Q: The target is a DUF1851 domain-containing protein from Stenotrophomonas, with this sequence: MIDANTNHQMIPSTIHVQGLGELHIVGDRDTGWFAQGHLPAGDGTFFSIQMSEDGQLMAGVGFVMEQLSKLPVLQQYALDHLAAHFPVEASSGEGPLASEPEITFWELERWSMLFAEGRLPICYPYGVLVDFIGLTPVGYQDLSDAEEI

The starting design is a 70-residue minibinder: PPETFEELLERLKREYDRVFVFHNSDGEIKILATRLESNGNLIAFIYTAEGELFLPRPLSPELAERWLRR

Modelled complex:
Amino acid sequence: MIDANTNHQMIPSTIHVQGLGELHIVGDRDTGWFAQGHLPAGDGTFFSIQMSEDGQLMAGVGFVMEQLSKLPVLQQYALDHLAAHFPVEASSGEGPLASEPEITFWELERWSMLFAEGRLPICYPYGVLVDFIGLTPVGYQDLSDAEEI
Amino acid sequence: PPETFEELLERLKREYDRVFVFHNSDGEIKILATRLESNGNLIAFIYTAEGELFLPRPLSPELAERWLRR
Repeated sequence: MIDANTNHQMIPSTIHVQGLGELHIVGDRDTGWFAQGHLPAGDGTFFSIQMSEDGQLMAGVGFVMEQLSKLPVLQQYALDHLAAHFPVEASSGEGPLASEPEITFWELERWSMLFAEGRLPICYPYGVLVDFIGLTPVGYQDLSDAEEI
Repeated sequence: PPETFEELLERLKREYDRVFVFHNSDGEIKILATRLESNGNLIAFIYTAEGELFLPRPLSPELAERWLRR
């Protein structure tokens, strides 16, 4: 019987997804597969969508498009969530509490923003993660005190 | 027999290229583990102190390079 997964060897390096454009497929059998792209507007926000072993996007395209179309609002929801947990001192700098998000989508409307820059000190050196289910921030990860072991 | 935290860390160090420990704002211990895959992608994983895996996330090449140089 032929292995149903033999098409992994024939999967193109890119796919076109209506509404999202050209996405690049990365990963392998051990890490899983992801379809990656940049938003066409603005600074080209980086996003990734987890794929199944059959080569299907594990997040619905309509859901992904909806979140990305609302990204400025959802980014503000993430910033409000962080502000509720971190007192912010005035600084001489300008700009948002956290910025330069990288987006990852998984199953069941789970997705996250990883903020690589911002006024919050916890954005450095590894960023701060805000986790979502649907439109709602549900948690965050402060990576700023990470020490290699 | 249950896995101790130290045994969990040793296991993760065998499975991943780099392993870090950090604390969230509530003081809970978390583990960041990274793997550089054969295709050059960097994938990051976050575990609880009990060994529960958060979902993997690929990083952009720019952010991955910054992480790898730390």

What site does it cover?

A: It covers a strand-rich surface bearing target Phe34, Trp106, Leu114 and Leu129, and pairs its first strand with the target's acidic tail, Glu147 to Ile149. All structures and binding effects here are a prediction model's informed guesses, not measurements.

Q: Binder loop residue Ser60 touches target Phe46 and hydrogen-bonds to Glu102. Is S60H affinity-enhancing, affinity-reducing or neutral?

A: Neutral, as predicted, so the start remains the incumbent, the best design so far. Histidine touches both residues without the hydrogen bonds, suggesting those bonds are dispensable.

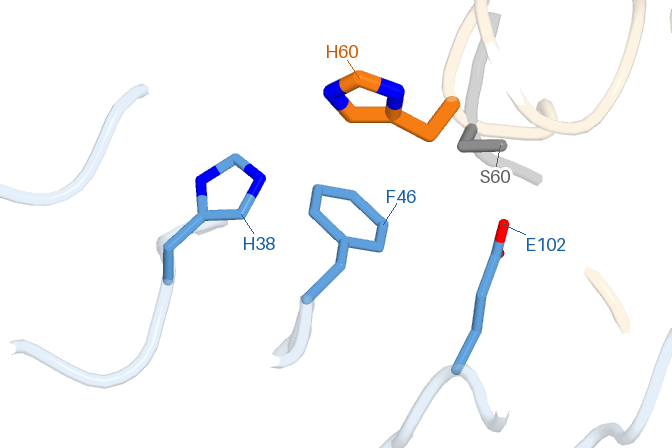
S60H is shown with the old side chain gray, the new one orange, and target His38, Phe46 and Glu102 blue. Throughout, dashed lines are the polar contacts of just the one model drawn; the text goes by what most predictions agree on, which may be fewer bonds.

Q: Phe22, in the binder's first strand, rests against target Leu143, Asp145 and Ala146. True or false: F22D would cost some binding.

A: True, predicted binding is lost. The variant cannot be placed reliably on the target. Aspartate probably sacrifices nonpolar packing while bringing negative charge toward an acidic region.

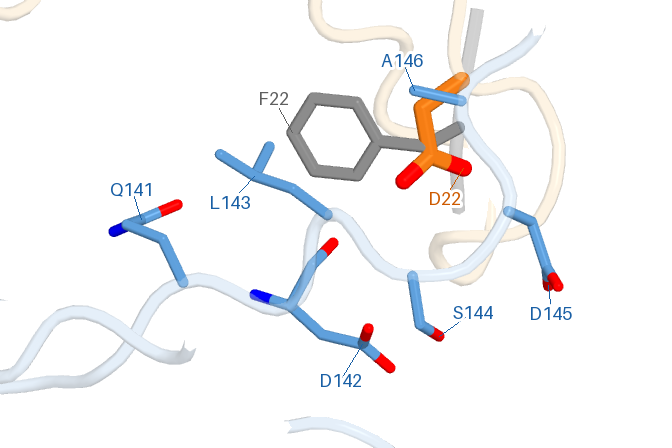
F22D is shown near target Leu143, Asp145 and Ala146.

Q: Leu63, in the binder's second helix, contacts target Glu102, Leu114 and Ala116. Does L63N impair binding?

A: No, modelled binding is left intact. Asparagine touches only Glu102, so leucine's nonpolar contacts seem to contribute little. The incumbent stays.

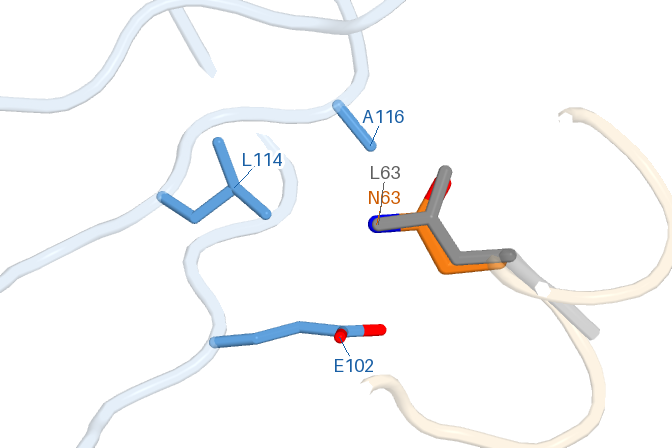
L63N appears beside target Glu102, Leu114 and Ala116.

Q: Back at binder Phe22, against target Leu143, Asp145 and Ala146, would swapping the incumbent for the F22Y variant improve our hit?

A: Yes, a large predicted improvement, and F22Y is carried forward. Tyrosine keeps those contacts and hydrogen-bonds to target Gln141, so it likely adds a polar anchor to a ring that already fits. Elsewhere, binder Arg66 gains a salt bridge to target Glu100.

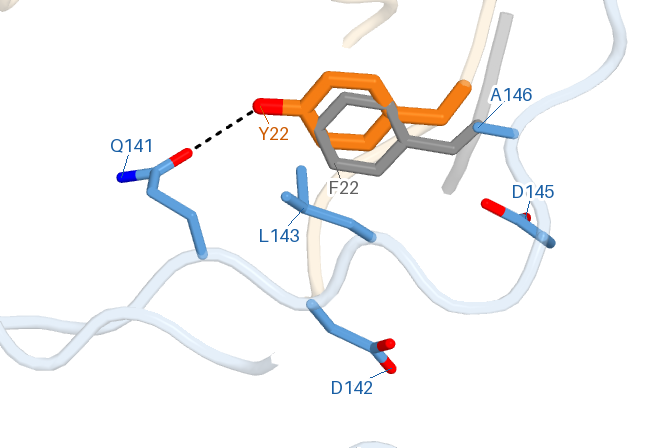
F22Y appears with target Gln141, Leu143, Asp145 and Ala146.

Q: On the same binder strand, Phe20 lies against target Tyr126 and Ala146 to Glu148. Is the binder improved by F20I?

A: It appears not; computed binding worsens sharply, and no dependable bound arrangement emerges. Branched isoleucine probably cannot span Tyr126 and the tail as the flat ring does.

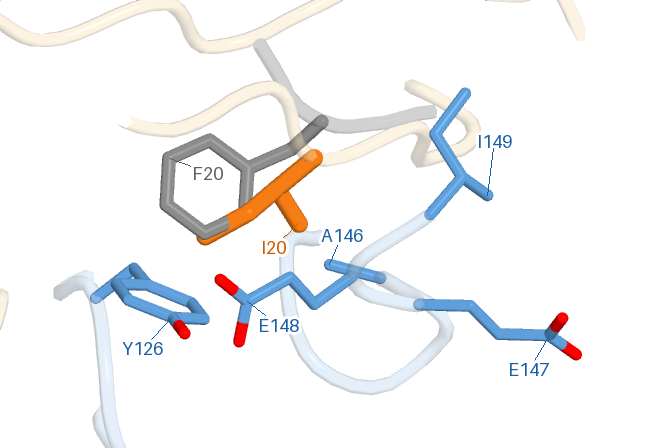
F20I is drawn with target Tyr126 and Ala146 to Ile149.

Q: Arg66, in the binder's second helix, forms salt bridges with target Glu100 and Glu117. What is the net effect of R66H?

A: A net loss in predicted binding. Histidine makes no lasting target contact, presumably because it is shorter and mostly uncharged.

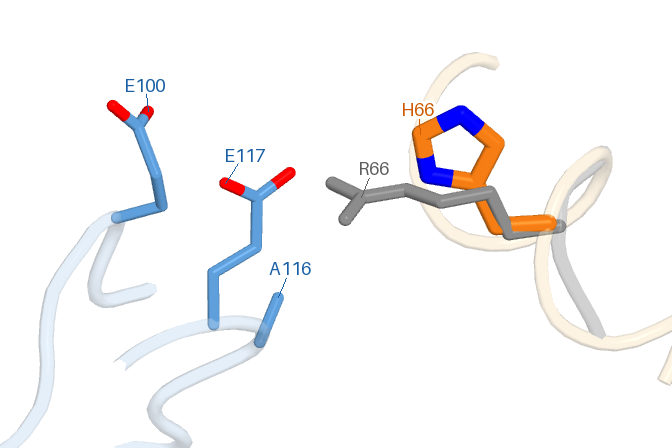
R66H is shown near target Glu100, Ala116 and Glu117.

Q: Phe45, in the binder's third strand, touches target Thr31. How would you classify F45N?

A: As neutral for predicted affinity, so it is not kept. Asparagine hydrogen-bonds to the backbone of Thr31, while binder Tyr16 and Ile43 also come against that threonine, perhaps offsetting the missing ring.

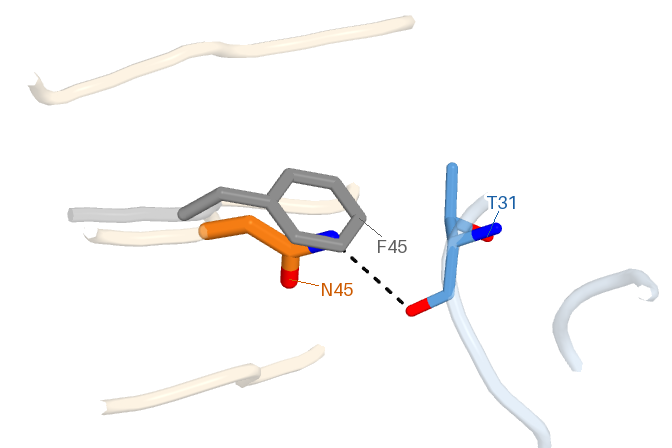
F45N appears beside target Thr31.

Q: Binder loop residue Leu59 only grazes target Phe46, Glu102 and Leu114. True or false: L59W would cost some binding.

A: True, and the predicted loss is large. Tryptophan settles against Leu114, but binder Pro56 loses its hydrogen bond to target Trp106, and binder Arg57 loses those to target Glu102 and Ser112. The bulk may displace the binder's adjoining fourth strand.

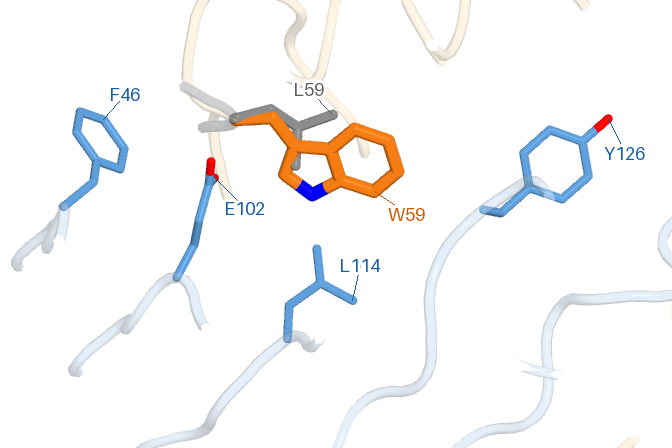
L59W is drawn with target Phe46, Glu102, Leu114 and Tyr126.

Q: Binder Leu63 still contacts target Glu102, Leu114 and Ala116. Does L63K impair binding?

A: Yes, modelled binding is severely impaired, although lysine forms salt bridges with target Glu100 and Glu102. Binder Pro56 and Arg57 lose hydrogen bonds to target Trp106 and Glu102, respectively. Accommodating the long, charged chain may unsettle the fourth strand.

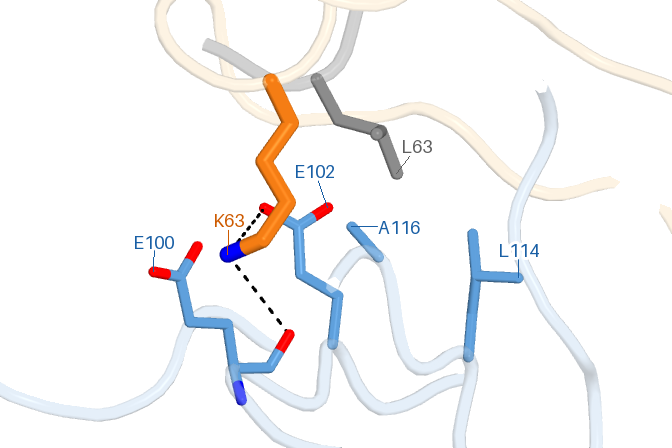
L63K appears with target Glu100, Glu102, Leu114 and Ala116.

Q: Arg18, in the binder's first strand, lies against target Glu148 in a salt bridge. Would the R18I variant improve on the incumbent?

A: No, a major predicted setback. Isoleucine still touches Glu148 but cannot pair with its charge, which likely matters on this acidic tail. Binder Arg57 also loses hydrogen bonds.

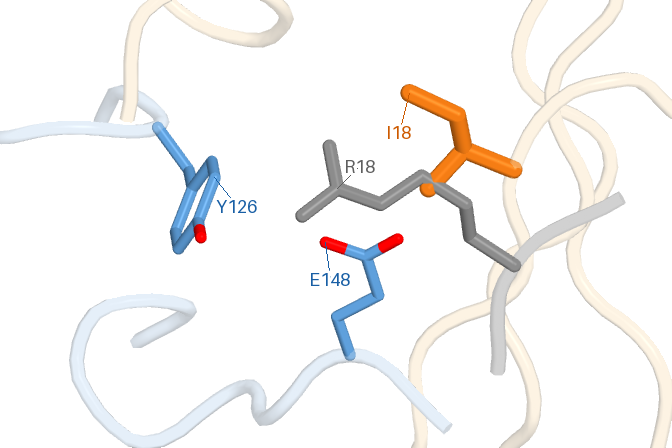
R18I is shown near target Tyr126 and Glu148.

Q: Arg57, in the binder's fourth strand, hydrogen-bonds to target Thr104, Ser112 and the Glu102 backbone, and lies across Thr104, Leu114 and Leu129. Is the binder improved by R57F?

A: It appears so in the prediction, and R57F joins F22Y in the incumbent. Phenylalanine keeps the packing without the hydrogen bonds, and this leucine-lined patch probably suits a nonpolar ring better than a charge. Binder Arg18 also gains a hydrogen bond to target Tyr126.

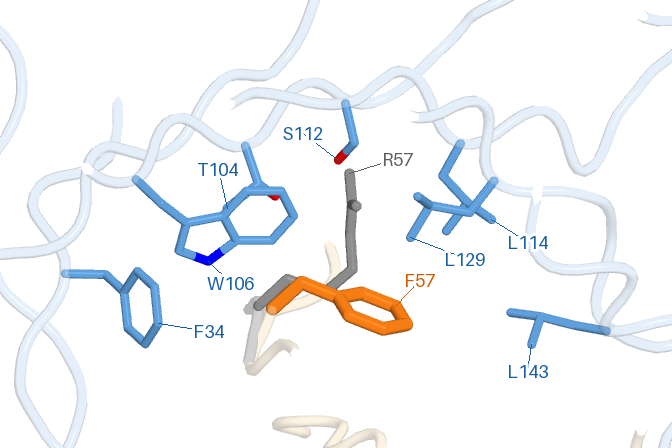
R57F is drawn with target Thr104, Ser112, Leu114 and Leu129.

Q: Leu9, in the binder's first helix, touches target Ile149. What is the net effect of L9F?

A: No net effect on computed binding, so leucine stays. Phenylalanine meets the same isoleucine, and its extra size apparently adds nothing.

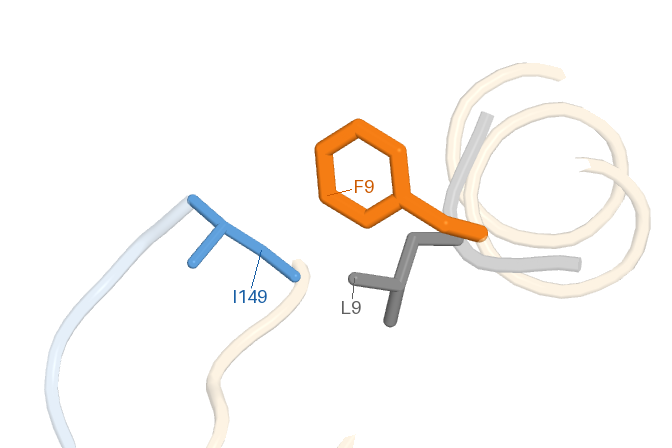
L9F appears beside target Ile149.

Q: Binder Phe57 now covers target Thr104, Leu114 and Leu129. Does F57W enhance affinity, reduce it or leave it alone?

A: It is predicted to be neutral, and phenylalanine stays. Tryptophan keeps those contacts and reaches target Leu143, but either ring seems sufficient for the patch.

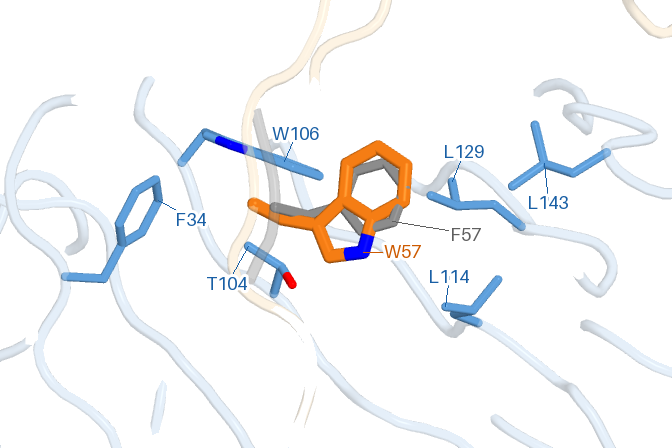
F57W is shown with target Thr104, Leu114, Leu129 and Leu143.

Q: Trp67, in the binder's second helix, rests against target Tyr126 and Leu143. True or false: W67M would cost some binding.

A: True, binding is expected to fall. Methionine retains Tyr126 but loses Leu143, suggesting that the broad ring helps by bridging them.

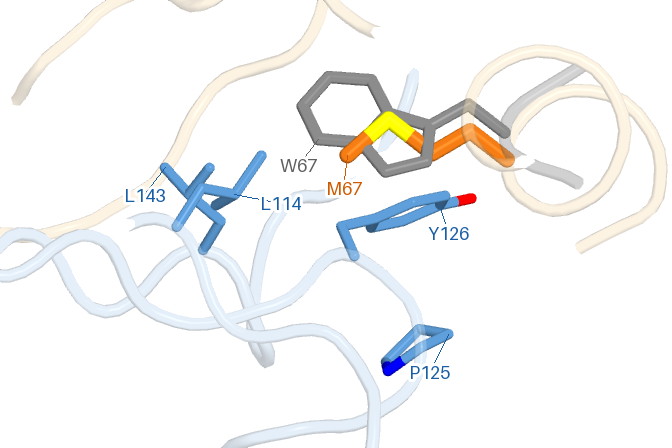
W67M appears near target Pro125, Tyr126 and Leu143.

Q: Glu37, in the binder's second strand, touches target Gly27 and sits near the like charge of Asp28. Does E37D impair binding?

A: No, it improves predicted binding and enters the incumbent. Aspartate hydrogen-bonds to the Gly27 backbone, and binder Ser38 gains packing and a backbone hydrogen bond with target Asp28. Since the charge is unchanged, the shorter chain probably fits this loop better and may ease repulsion.

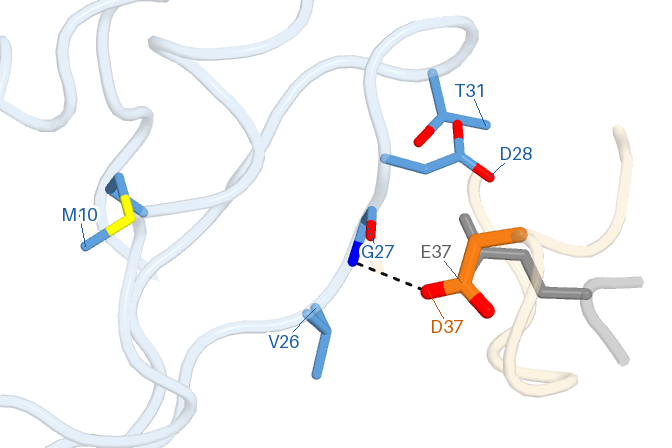
E37D is drawn with target Val26, Gly27, Asp28 and Thr31.

Q: With binder Leu63 against target Glu102, Leu114 and Ala116, would switching to the L63T variant improve our hit?

A: No, it is modelled as a lateral change, so leucine stays. Threonine gives up the packing and hydrogen-bonds to Glu102. As with asparagine, a compact polar residue seems tolerated.

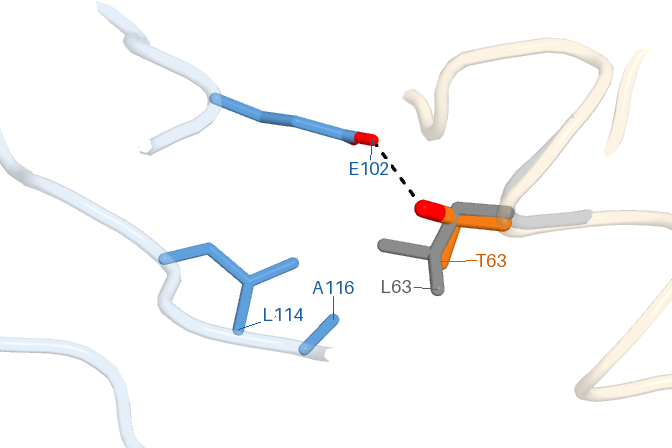
L63T is shown beside target Glu102, Leu114 and Ala116.

Q: Asn41, in the binder's third strand, touches target Val26. Is the binder improved by N41T?

A: It appears not; predicted binding hardly changes. Threonine makes the same contact, which apparently does not require an amide.

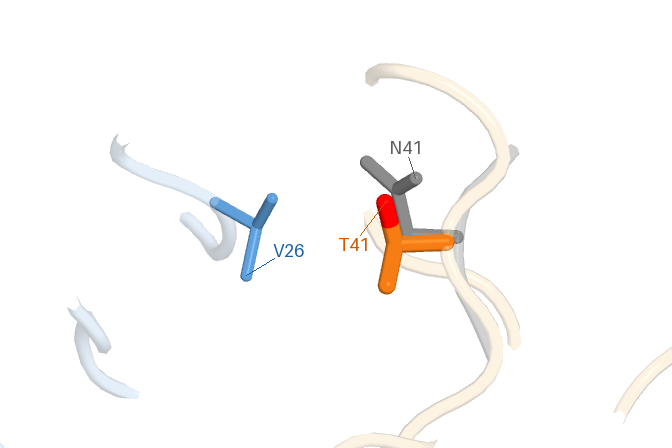
N41T appears next to target Val26.

Q: Which design comes out best overall?

A: The one with replacements F22Y, E37D and R57F. It has a confidently modelled interface and is predicted to bind far better than the start.

Its sequence is: PPETFEELLERLKREYDRVFVYHNSDGEIKILATRLDSNGNLIAFIYTAEGELFLPFPLSPELAERWLRR

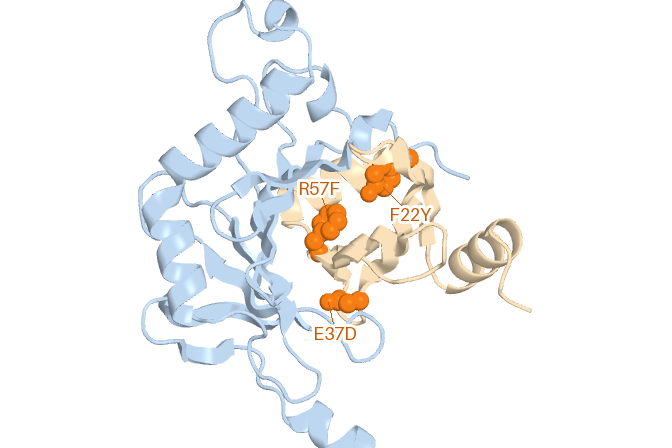
The whole complex shows the target in pale blue and the binder in pale orange, with binder Tyr22, Asp37 and Phe57 as orange spheres.

Q: What does this target want from a binder?

A: Along the target's tail, the predictions favor a paired binder strand carrying positive Arg18 for target Glu148, aromatic Phe20 for target Tyr126, and Tyr22 to pack while hydrogen-bonding to target Gln141. They also favor an aromatic ring at binder position 57 over target Leu114 and Leu129, binder Trp67 across target Tyr126 and Leu143, long, positive binder Arg66 near target Glu117, and short binder Asp37 at target Gly27. Binder positions 9, 41, 45 and 60 each tolerate the one replacement tried, and 63 accepts small polar residues.

The predictions disfavor isoleucine at binder position 18 or 20, aspartate at 22, histidine at 66 and methionine at 67. They also weigh against tryptophan at 59 and lysine at 63, where new local contacts come with lost hydrogen bonds along the binder's fourth strand.